Designing a minibinder against a DUF6970 domain protein

The target is a DUF6970 domain-containing protein from Bacteroidota.

Target sequence: MKLIIGLLACSLALMSCSDIDPDAPDCIKHSIRGFRSTTACDEGANVKEYLFQNQLVYVFDPGTCGADMTSEVMDEGCETLGYLGGIAGNTIINGDSFSGADYQRTIWKN

Starting binder sequence: NPAGLKPWSDLTPEQKAESKRVNAYFFPLRKQVREMPAESDEEKQRKESLRKELLAQQLAALAAAQ

All structures here are computed, and the effect of each edit is inferred from those predictions rather than measured.

Design 1. How does R30S, in the binder's first helix, compare with the starting baseline?

Result: It ranks lower. Arg30 forms a salt bridge with target Asp102 and a hydrogen bond to target Gln104. With serine, no reliable bound pose emerges, suggesting that this version of the binder depends on those contacts.

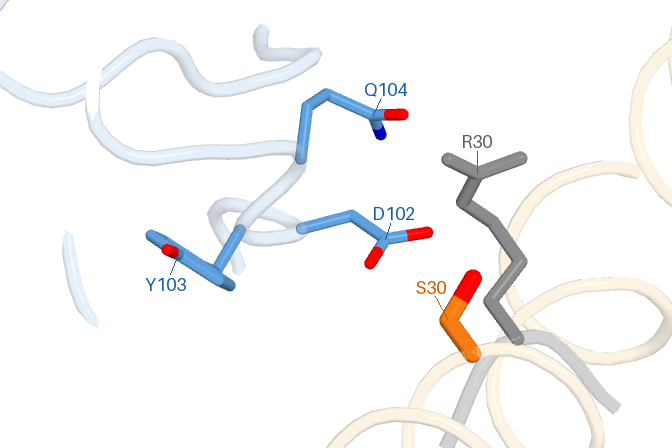
R30S overlaid on the baseline pose by target Asp102 and Gln104, with the old side chain gray, the new one orange and target residues blue. Each close-up shows one of several predicted models, with close polar atoms joined by dashes; the text counts only contacts that most of the models share.

Design 2. What does R34Q, one turn further along that helix, do?

Result: The edit is predicted to weaken binding. Arg34 lies against target Tyr103, whereas the glutamine variant cannot be placed with confidence. Glutamine is shorter and uncharged, so it may be a poorer partner for the tyrosine.

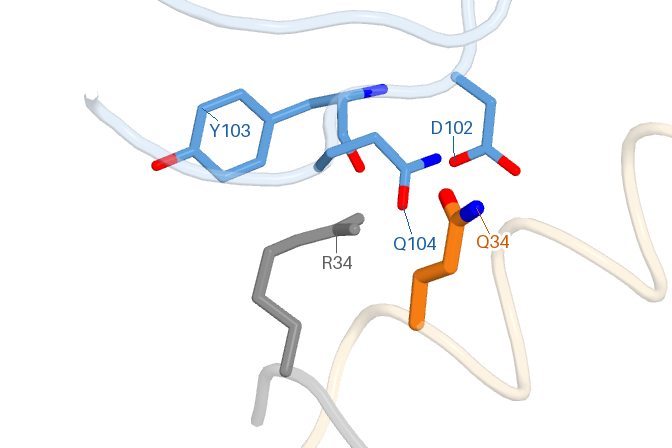
R34Q superposed on the baseline pose near target Asp102 and Tyr103.

Design 3. What follows from E53Q in the binder's second helix?

Result: It is predicted to be neutral, and the baseline stays. Neither glutamate nor glutamine keeps a contact with the target here, which probably explains why removing the charge matters little.

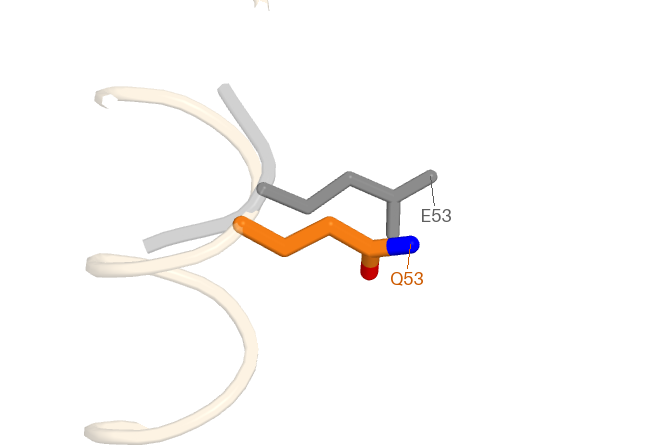
E53Q, with no target residue near enough to draw.

Design 4. How does K20Y in the first helix fare?

Result: The calculation strongly disfavors it. Lys20 has no consistent target contact, yet tyrosine leaves the binding pose uncertain. The contacts do not explain this, though a bulky ring might crowd its surroundings.

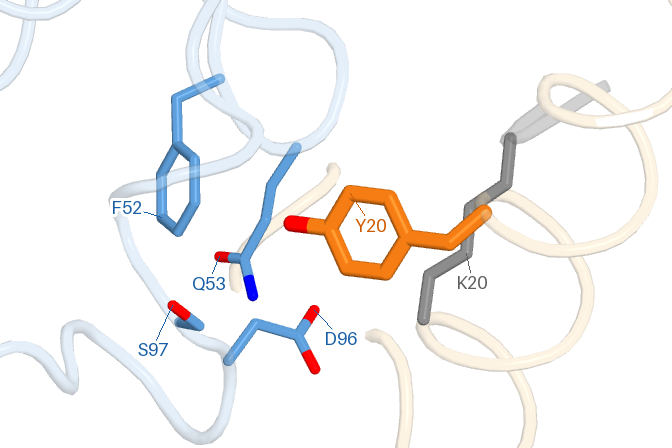
K20Y overlaid on the baseline pose near target Phe52, Gln53 and Asp96.

Design 5. What is the effect of S19R, also in the first helix?

Result: This design is predicted to bind much more weakly. Ser19 hydrogen-bonds to Asn54 in a target loop, and arginine yields no dependable pose. A spot that suits a small hydroxyl probably lacks room for a long, charged side chain.

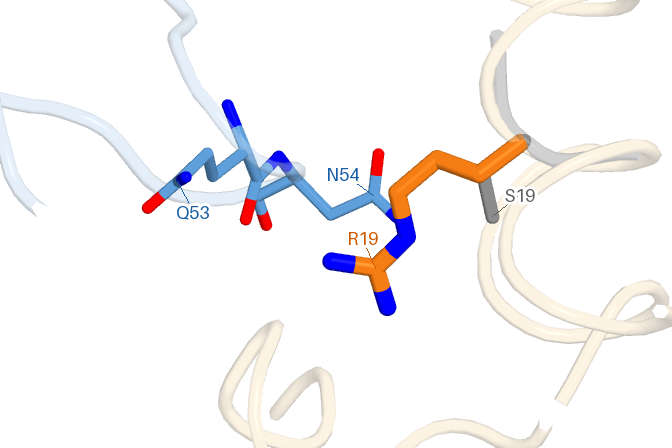
S19R superposed on the baseline pose beside target Gln53 and Asn54.

Design 6. How does W8G, in the binder's N-terminal loop, rank?

Result: It ranks below the baseline. Trp8 rests on target Gln53 and Asn54, while the glycine variant has no well-defined placement. Removing the ring likely costs packing surface and may loosen the binder's loop.

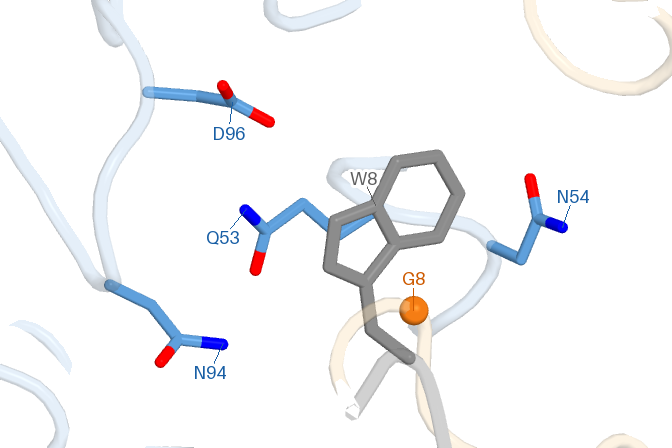
W8G overlaid on the baseline pose by target Gln53, Asn54 and Asp96.

Design 7. What happens with R34V in the first helix?

Result: The edit is predicted to be strongly deleterious. The baseline's arginine meets target Tyr103, but valine gives no trustworthy complex. Like glutamine, valine lacks arginine's reach and charge, and its branched shape also suits a helix poorly, which may explain the larger drop.

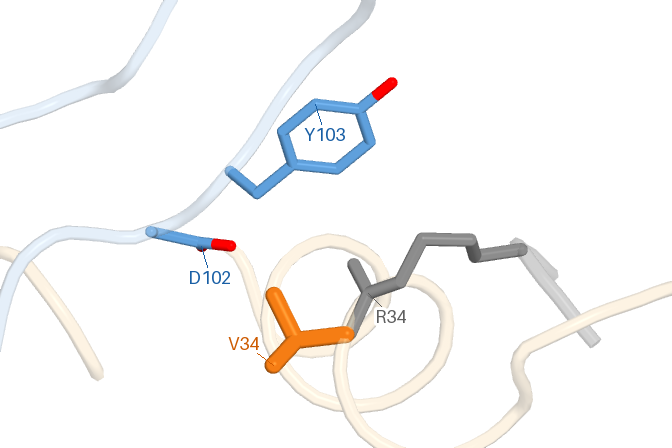
R34V superposed on the baseline pose near target Asp102 and Tyr103.

Design 8. How does L55I in the second helix compare?

Result: Weaker binding is predicted. Leu55 only grazes target Leu51 and Gln104, yet its isomer leaves the pose in doubt. Such light contact hardly explains the loss; branching close to the backbone may disturb the binder's own packing.

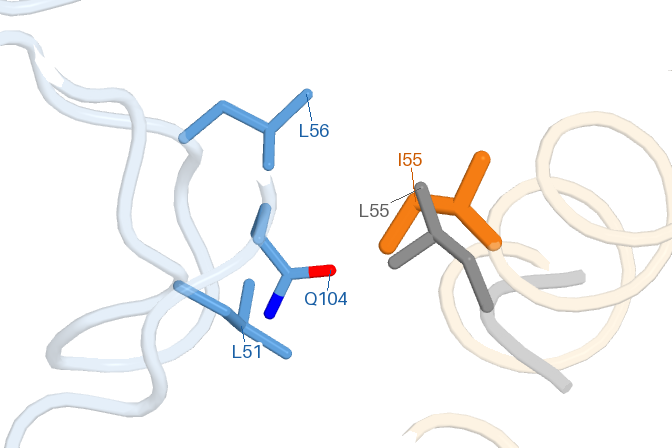
L55I near target Leu51, Leu56 and Gln104.

Design 9. What does D41P, at the start of the second helix, do?

Result: It ranks higher and becomes the baseline. Neither aspartate nor proline holds a target contact here, and elsewhere binder Pro2 stops touching target Glu76, so the contacts do not account for the gain. Proline often fits the first turn of a helix and may steady the fold. All later designs carry D41P.

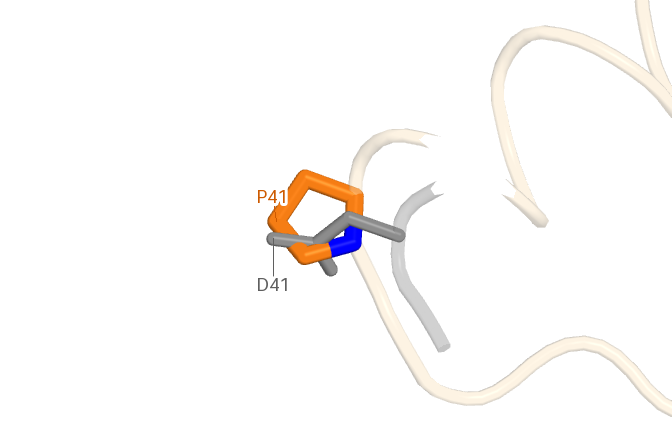
D41P, with no target residue close enough to show.

Design 10. What is the effect of E48R in the second helix?

Result: The calculation disfavors it. Glu48 just brushes target Arg105, while Arg48 forms a salt bridge with target Asp23, and binder Arg34 gains a hydrogen bond to the backbone of target Tyr103. New bonds thus need not improve a design. Extra positive charge near target Arg105, already close to binder Arg51, may outweigh them.

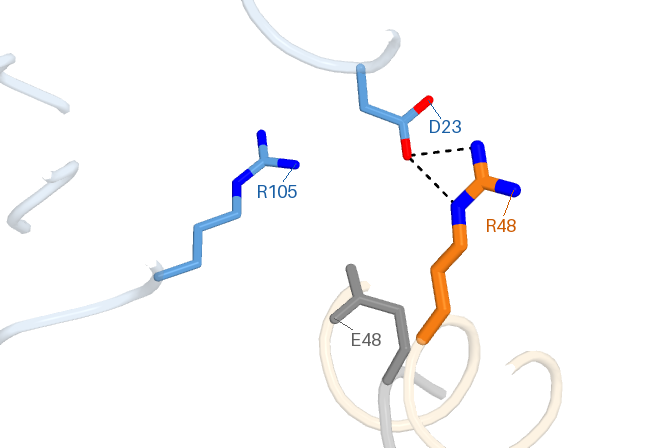
E48R with target Asp23 and Arg105.

Design 11. How does L62M, late in the second helix, fare?

Result: It ranks far lower. Leu62 sits against target Asn54, and methionine keeps that contact while also reaching target Leu51. The contacts offer no reason for the drop, although flexible methionine may fit less snugly than compact leucine.

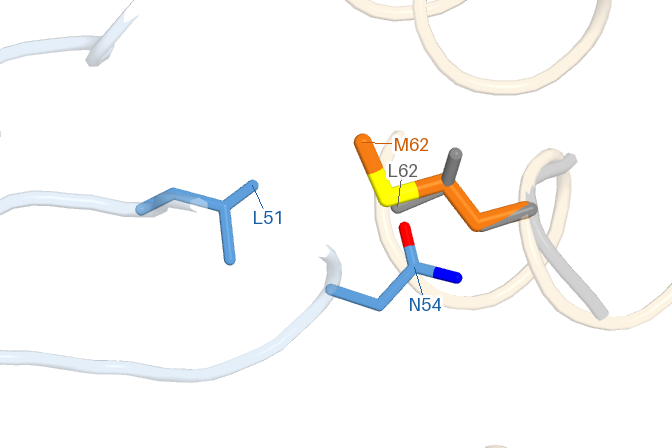
L62M beside target Leu51 and Asn54.

Design 12. What follows from L5A in the N-terminal loop?

Result: This edit is predicted to weaken binding. Leu5 leans on target Asn54, but alanine makes no lasting contact. Its lone methyl group is probably too short to help enclose the asparagine.

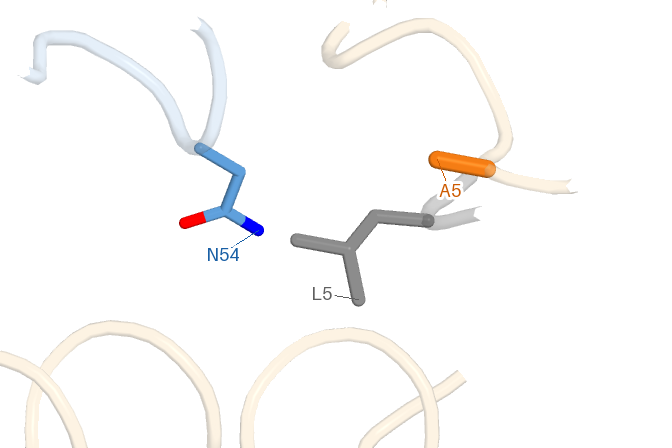
L5A next to target Asn54.

Design 13. How does L55N in the second helix rank?

Result: It falls far below the baseline. Leucine's light touch on target Leu51 and Gln104 gives way to a complex with no reliable pose. Together with L55I, this suggests that both leucine's shape and its nonpolar character matter, perhaps within the binder itself.

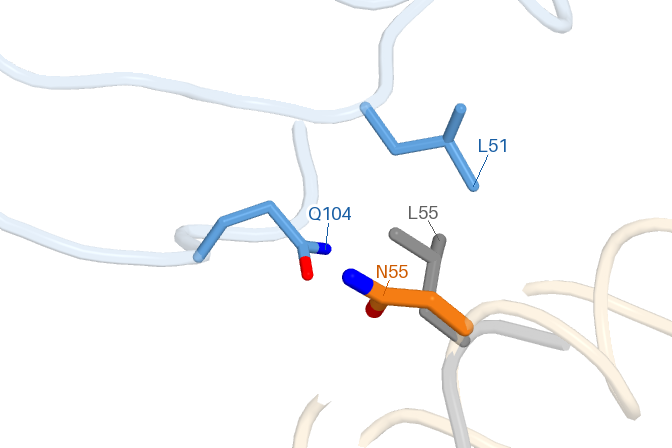
L55N overlaid on the baseline pose near target Leu51 and Gln104.

Design 14. What happens with W8R in the N-terminal loop?

Result: Much weaker binding is predicted. In the current baseline, Trp8 covers target Gln53 and Asn54 and hydrogen-bonds to target Asp96. Arginine could in principle pair with that aspartate, but no convincing pose is found. As with glycine, the missing broad, rigid ring is a likely cause.

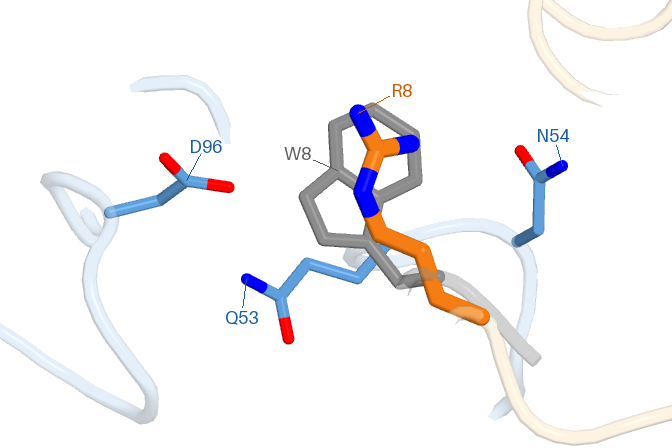
W8R by target Gln53, Asn54 and Asp96.

Design 15. What does R51W in the second helix do?

Result: It is predicted to be strongly deleterious. Arg51 lies against target Arg105 despite their like charges. Tryptophan removes that charge pairing, yet the binder's placement becomes uncertain, perhaps because the site needs a slender, flexible side chain.

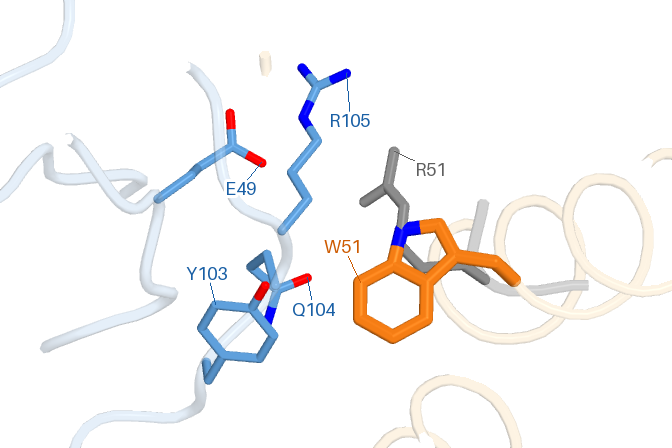
R51W among target Glu49, Gln104 and Arg105.

Design 16. How does R30S in the first helix fare on the baseline carrying D41P?

Result: It is strongly favored by the calculation and becomes the baseline. Arg30 packs against target Asp102 and Gln104, with a salt bridge to the first and a hydrogen bond to the second. Ser30 makes only a hydrogen bond to Asp102, but other binder residues step in. Arg34 forms a salt bridge with Asp102 and a hydrogen bond to the Tyr103 backbone, and Arg51 hydrogen-bonds to Gln104. The small serine may make room for both arginines. The same edit ranked lower in design 1, so its benefit appears to depend on Pro41, for reasons the contacts do not reveal.

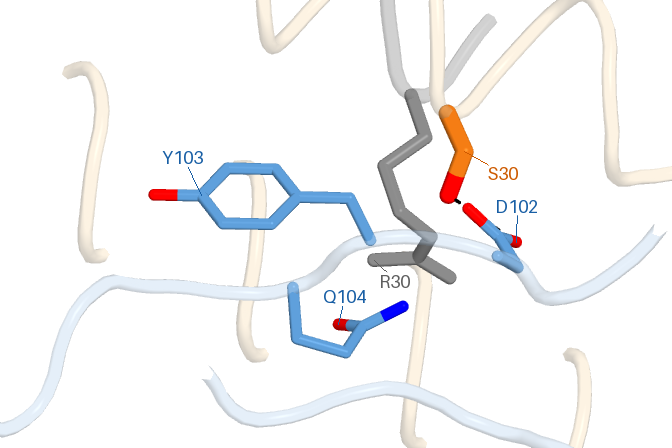
R30S beside target Asp102, Tyr103 and Gln104.

The best design overall combines D41P and R30S. It ranks far higher than the start, and its interface is predicted with confidence.

Final binder sequence: NPAGLKPWSDLTPEQKAESKRVNAYFFPLSKQVREMPAESPEEKQRKESLRKELLAQQLAALAAAQ

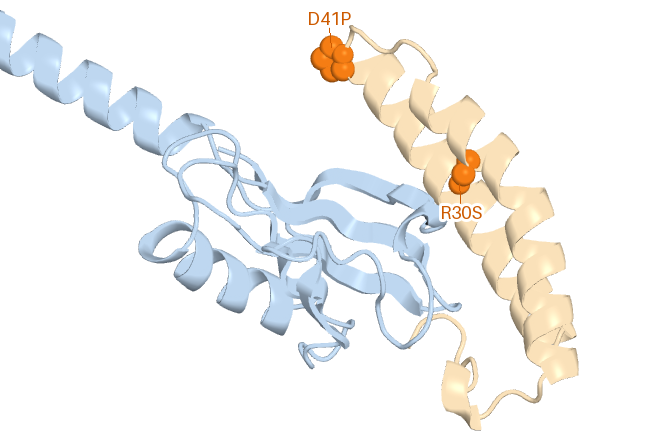
The final complex, with the target pale blue, the binder pale orange and the side chains that differ from the start as orange spheres.

The predictions favor a binder that holds two patches of this target. At the loop bearing target Gln53 and Asn54, they favor an aromatic Trp8, leucines at 5 and 62 for packing, and a small Ser19 for hydrogen bonding. Binder Asn23 also bonds to Asn54, and Gln58 meets nearby target Leu51, though neither was varied.

Along the target strand from Asp102 to Arg105, the predictions favor long, flexible arginines at binder positions 34 and 51, with the untested Phe27 resting on Asp102. Serine is preferred at 30, but only alongside Pro41. Leu55 is best kept despite its slight contact. The edits to avoid are those that shorten Leu5 or Arg34, remove the Trp8 ring, add bulk at 19, 20 or 51, put arginine at 48, or replace Leu55 or Leu62 even with the similar isoleucine or methionine, respectively.